Mutating an antibody Fv against a bacterial plasmid stabilization system protein

The target was a bacterial plasmid stabilization system protein: MKEIIFHPLAQQELDDAIGYYKTQDKAIALEFLNTVESSTNLLTRYPELGLKFRGSVRRLVISKFPYSLLYRLLDGEQIYILAIAHHKQKPNYWRKRK

The starting Fv, numbered sequentially along each chain, was: VH: QITLKESGPTLVKPTQTLTLTCTFSGFLLITSWSGISWIRQPPGKALEWLALIEYNDKKLNNPSLKSRLTVTKDTSKNQVVLTMTNMDPVDTATYYCARAFDKFDFFYWGQGTLVTVSS VL: DIQMTQSPSSLSTSVGDRVTITCRASQGISNKLAWYQQKPGKAPKLLIYEASSLQSGVASRFSGSGSGTDFTFTISSLQPEDVATYFCQQSYSNPATFGQGTKLEIK

All structures and binding effects described here came from computational prediction, not from laboratory measurement.

The first design combined L28->Q, T31->S, S32->G and W33->Y in heavy-chain CDR-H1, and predicted binding moved in neither direction. Q28 exchanged a hydrophobic contact with target I4 for a hydrogen bond to target N41. The smaller S31 and Y33 lost touch with target I18 and G19, respectively. Gains and losses may have cancelled, and the starting Fv remained the parent sequence.

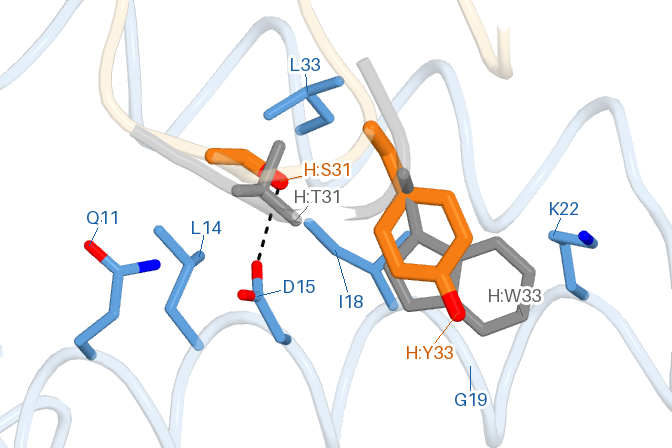
Heavy-chain W33->Y and T31->S near target D15, I18 and K22, with old side chains gray, new ones orange and target residues blue. In every panel, a dashed line is a polar contact in that particular model; a bond that most other predictions lack is treated as absent in the text.

Given heavy-chain T31->S, S32->G, W33->Y and S34->V, predicted binding rose. S31 and G32 still hydrogen-bonded to target D15, Y33 covered target D15, I18, G19 and K22 as tryptophan had, and V34 only grazed target L33, like serine. These contacts do not explain the gain, but comparison with the first design points to adding V34, keeping L28, or both. This became the parent sequence.

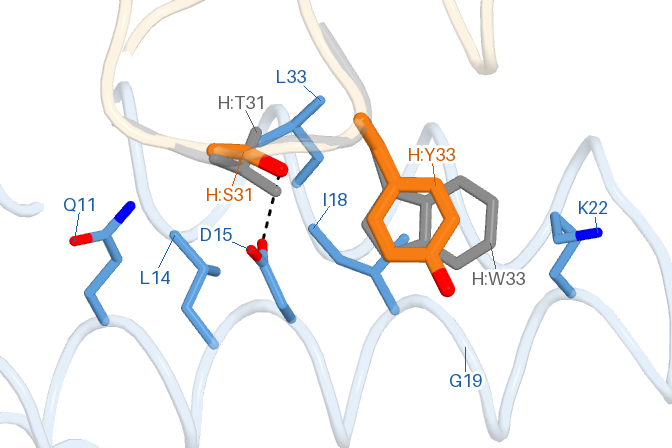
Heavy-chain W33->Y and T31->S beside target D15, I18, G19 and K22.

The heavy-chain L28->F variant was predicted to associate about as readily as the parent sequence. The ring kept leucine's contact with target I4 and also reached target N41, but this brought no clear benefit, and the mutation was dropped.

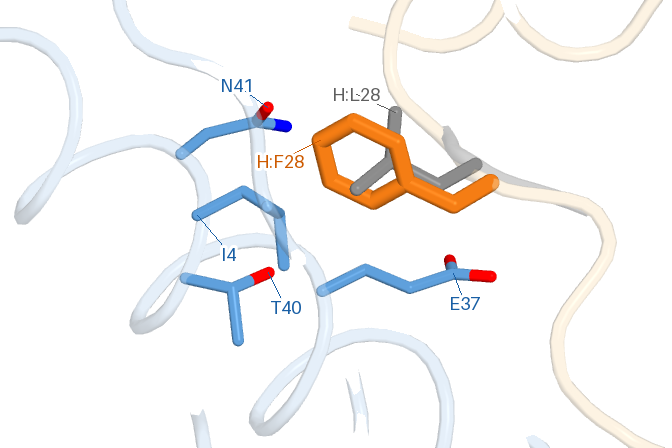
Heavy-chain L28->F with target I4, E37, T40 and N41.

With heavy-chain V34->T, L60->K and F107->E in place, modelled binding fell. In CDR-H3, F107 had rested against target K26 and L30, whereas glutamate hardly reached L30, and light-chain E50 lost its salt bridge to K26. T34 pressed against target L33, and position 60 stayed off the interface. Losing aromatic packing is one plausible cause. None was kept.

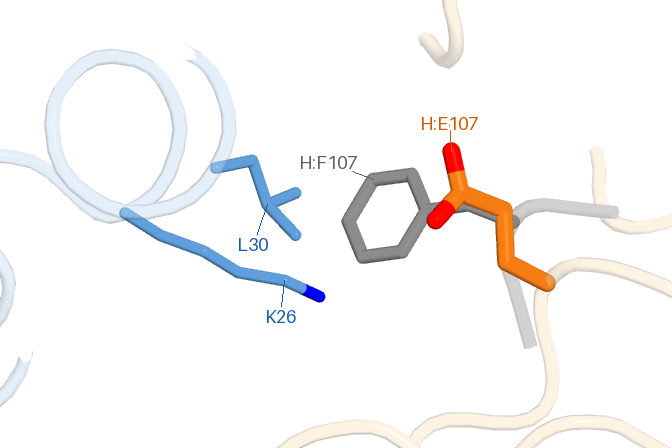
Heavy-chain F107->E with target K26 and L30.

The computed binding outlook for heavy-chain Y33->E and F107->L with light-chain Y49->F was strongly negative. E33 formed a salt bridge with target K22 but gave up tyrosine's contacts with target D15 and G19, while L107 and F49 both let go of target K26. A new charge pair apparently could not replace that packing, and the parent sequence stood.

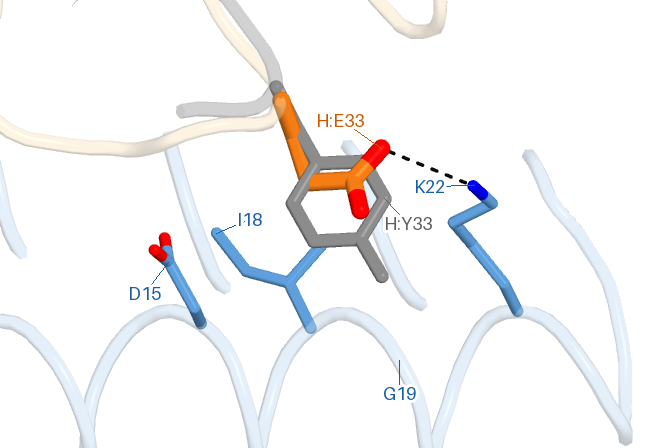
Heavy-chain Y33->E with target D15, I18, G19 and K22.

Heavy-chain S31->D, Y55->R and R99->K sent predicted binding sharply downward and were discarded. D31 lost serine's hydrogen bond to target D15, plausibly because carboxylates repel. K99 kept the salt bridge to target E37 but not arginine's hydrogen bond to target N34. Although R55 in CDR-H2 paired with target D15, heavy-chain I30 came away from target F6 and Q11.

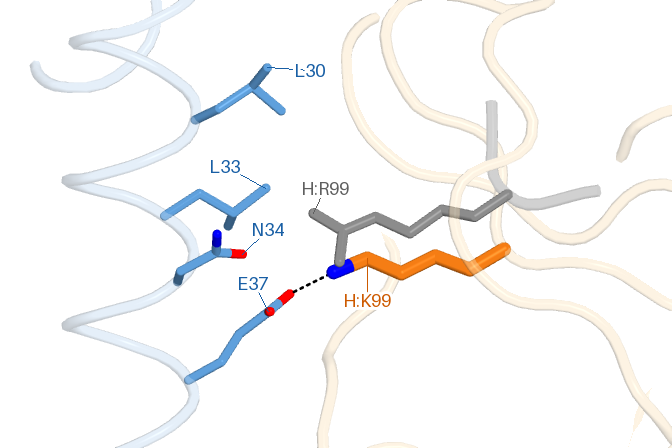
Heavy-chain R99->K with target L30, L33, N34 and E37.

Given heavy-chain V34->P alone, expected binding dropped steeply. Proline sat against target L33 more firmly than valine had, so the contacts do not account for the loss. Its restricted backbone and missing amide hydrogen may have strained CDR-H1. Valine stayed.

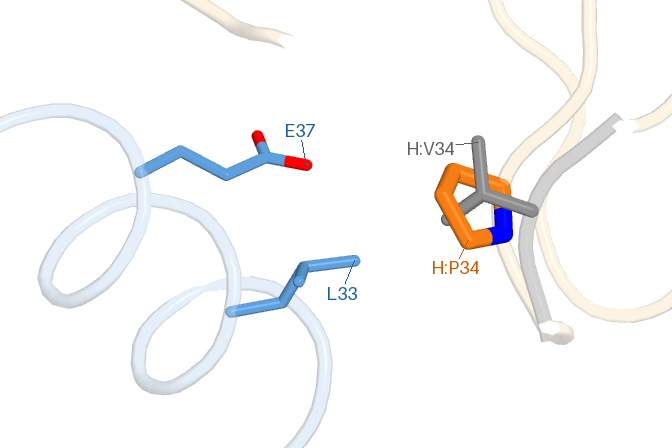
Heavy-chain V34->P with target L33 and E37.

The variant carrying heavy-chain I30->L, Y55->E and D105->S was predicted to associate less readily than the parent sequence. L30 lost isoleucine's contact with target L14, and E55 hydrogen-bonded to target Q11 where tyrosine had packed. S105 reduced a salt bridge with target K26 to a hydrogen bond. Any of these could have mattered, and none was retained.

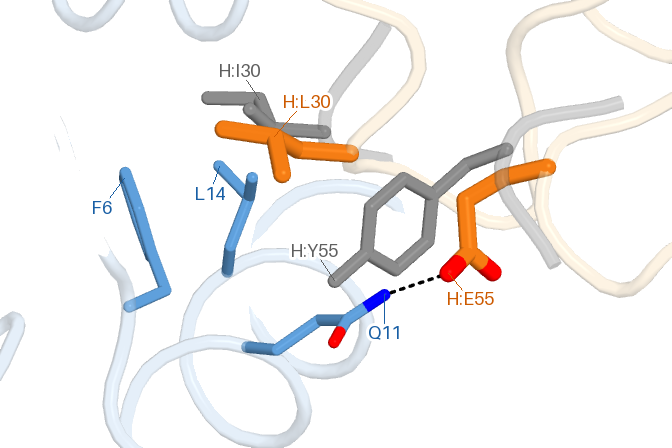
Heavy-chain I30->L and Y55->E with target F6, Q11 and L14.

With the heavy-chain reversion G32->S in place, computed binding stayed about level. Serine added a side-chain hydrogen bond to target D15 alongside the existing backbone bond. Such bonds compete with water, which may be why it earned little. Glycine remained.

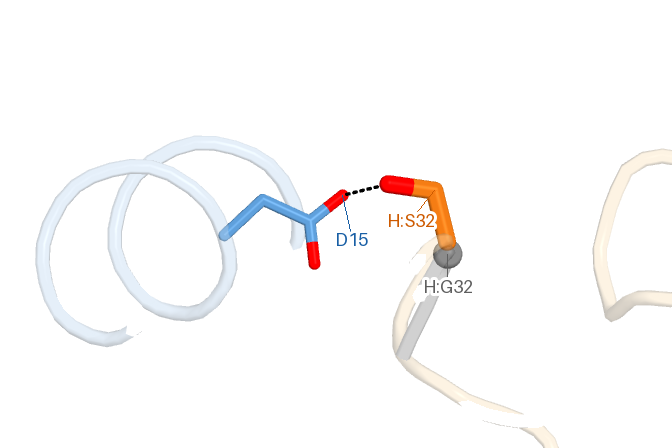
Heavy-chain G32->S with target D15.

For heavy-chain D105->E, the predicted binding outlook was positive. Both acids lay against target K26 and formed a salt bridge with it, so the contacts alone do not show why. Glutamate's extra methylene may have let CDR-H3 reach the lysine with less strain. E105 joined the parent sequence.

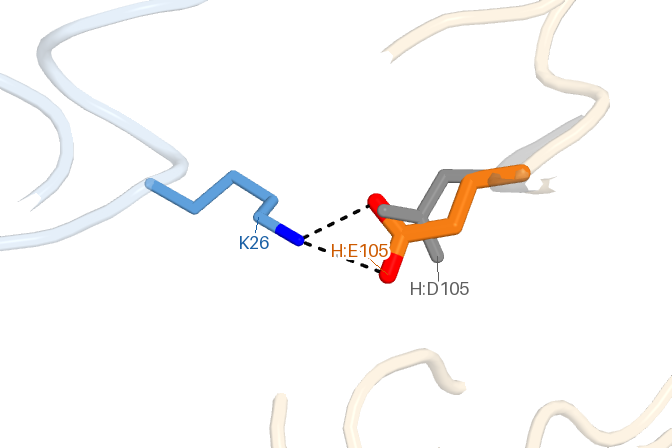
Heavy-chain D105->E with target K26.

Light-chain S53->K gave predicted binding no clear push either way. This CDR-L2 position went from having no stable target contact to forming a salt bridge with target D25. A charge pair at the rim may be too solvated to add much, and it was not adopted.

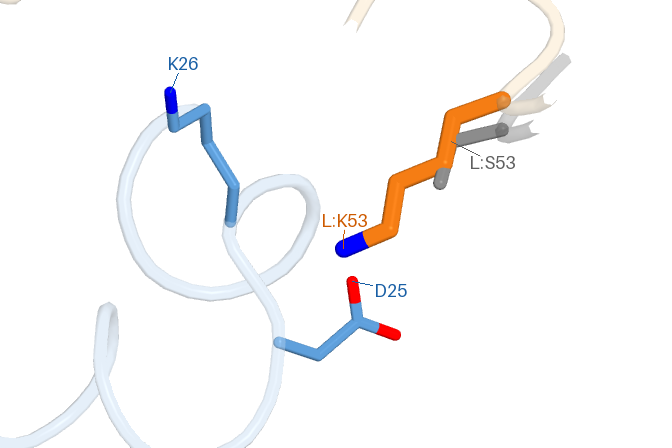
Light-chain S53->K with target D25 and K26.

Given heavy-chain G32->Y, R99->Q and E105->W with light-chain E50->D, modelled binding dropped far below that of the parent sequence. Q99 and W105 forfeited the salt bridges to target E37 and K26, respectively. Y32 added packing against target D15, and D50 preserved its own bridge to K26. The lost heavy-chain charges are the likeliest cause, though neither was tested alone. All were set aside.

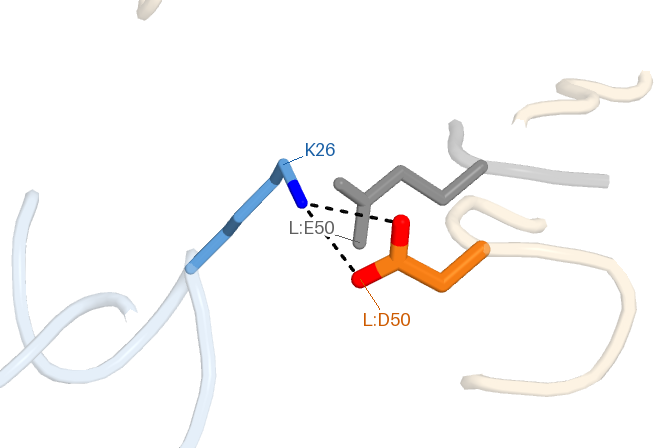
Light-chain E50->D with target K26.

A variant with heavy-chain L28->F and K103->P plus light-chain Q55->N was expected to associate about as readily as the parent sequence. F28 met target I4 as leucine had, and the other positions made no lasting target contact before or after. The parent sequence was unchanged.

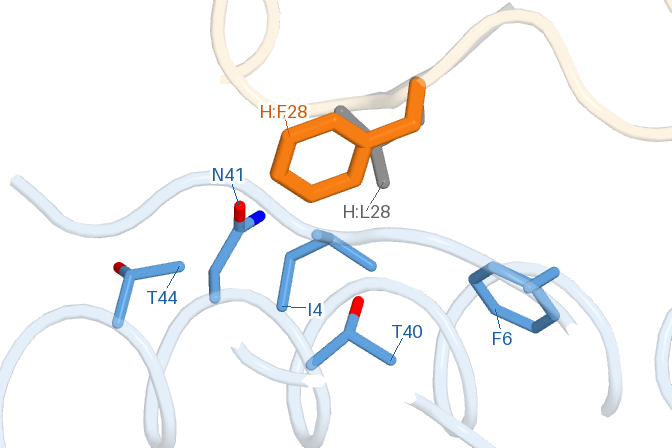
Heavy-chain L28->F with target I4, F6, N41 and T44.

With heavy-chain V34->M in place, predicted binding fell sharply, and valine was again retained. Methionine leaned on target L33, which valine only brushed. As with proline, closer contact accompanied a poorer result, suggesting that fit within the loop mattered more here than reaching the target.

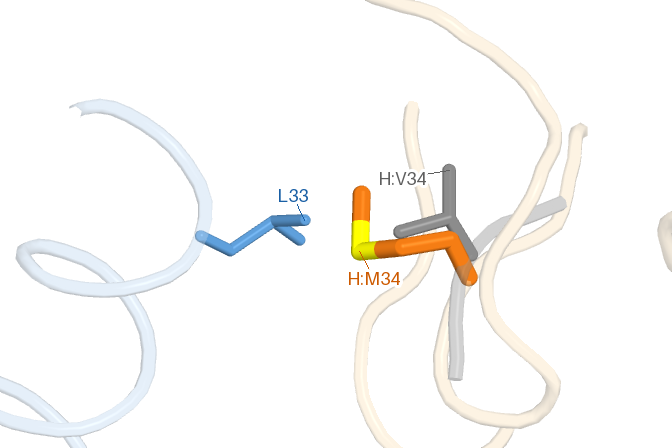
Heavy-chain V34->M with target L33.

The modelled binding outlook for heavy-chain Y33->F, V34->T, E54->Y and E105->D was negative. F33 and D105 kept their predecessors' contacts, T34 settled against target L33, and position 54 remained off the target. Elsewhere, heavy-chain L28 lost target I4. Undoing the favorable D105->E probably contributed, as may the loss of V34. None was carried forward.

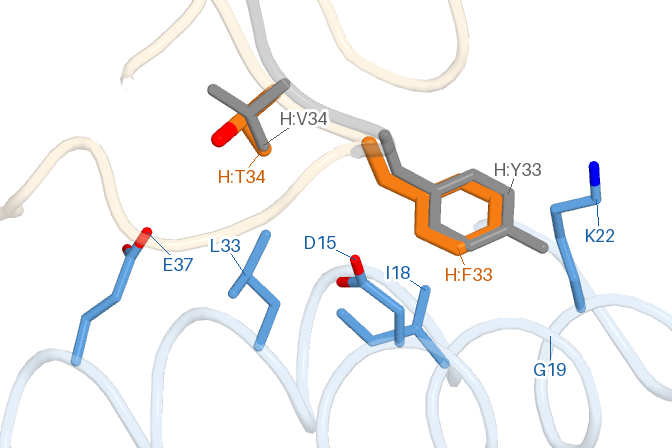
Heavy-chain Y33->F and V34->T with target D15, I18, K22 and L33.

Heavy-chain L28->F, G35->Y and E54->R moved predicted binding upward, and all entered the parent sequence. F28 kept the contact with target I4 and added target T44, while positions 35 and 54 had no persistent target contact before or after. Because L28->F had been neutral on its own earlier, Y35 or R54 may have helped indirectly by shaping the loops, but no variant isolated either.

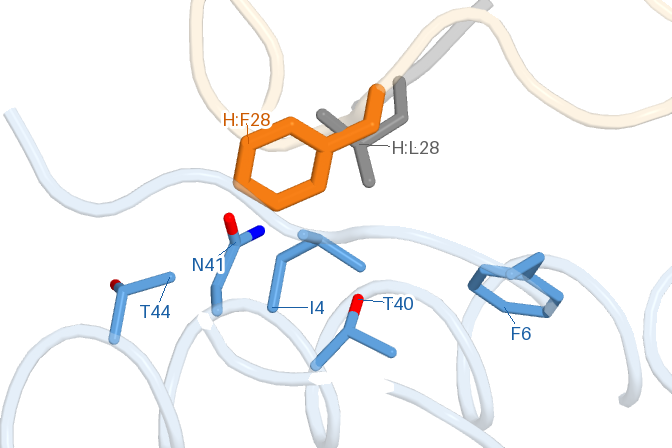
Heavy-chain L28->F with target I4, F6, T40, N41 and T44.

That last design was the best overall, with far better predicted binding than the start. It carried heavy-chain L28->F, T31->S, S32->G, W33->Y, S34->V, G35->Y, E54->R and D105->E, and its interface was modelled with confidence.

Its sequence was: VH: QITLKESGPTLVKPTQTLTLTCTFSGFFLISGYVYISWIRQPPGKALEWLALIRYNDKKLNNPSLKSRLTVTKDTSKNQVVLTMTNMDPVDTATYYCARAFDKFEFFYWGQGTLVTVSS VL: DIQMTQSPSSLSTSVGDRVTITCRASQGISNKLAWYQQKPGKAPKLLIYEASSLQSGVASRFSGSGSGTDFTFTISSLQPEDVATYFCQQSYSNPATFGQGTKLEIK

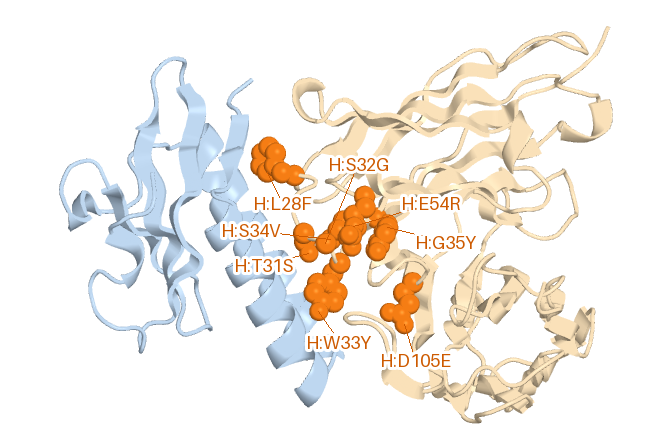
The whole final complex, with the target pale blue, the binder pale orange and side chains that differ from the start as orange spheres.

Against this target, the predictions favored a heavy-chain CDR-H1 with leucine or phenylalanine at 28 for target I4, isoleucine at 30 for target F6 and Q11, a small hydroxyl residue at 31 for target D15, and an aromatic ring at 33 across target D15, I18, G19 and K22. Glycine and serine served equally at 32. Valine was preferred at 34, and Y35 and R54 were favored together with F28.

In heavy-chain CDR-H3, they favored aromatic packing flanked by complementary charges: F101 against target I18, L30 and L33, F107 against target L30, R99 opposite target E37, and D102 between target K22 and K26. Target K26 was also held by heavy-chain E105, where glutamate outdid aspartate, and by light-chain Y49 and E50.

The predictions argued most directly against proline or methionine at heavy-chain 34. Combined mutations also cast doubt on acids at heavy-chain 31, 33 and 107, and on removing the charge at heavy-chain 99 or 105. Simply adding a hydrogen bond or a peripheral salt bridge was not enough to raise predicted binding.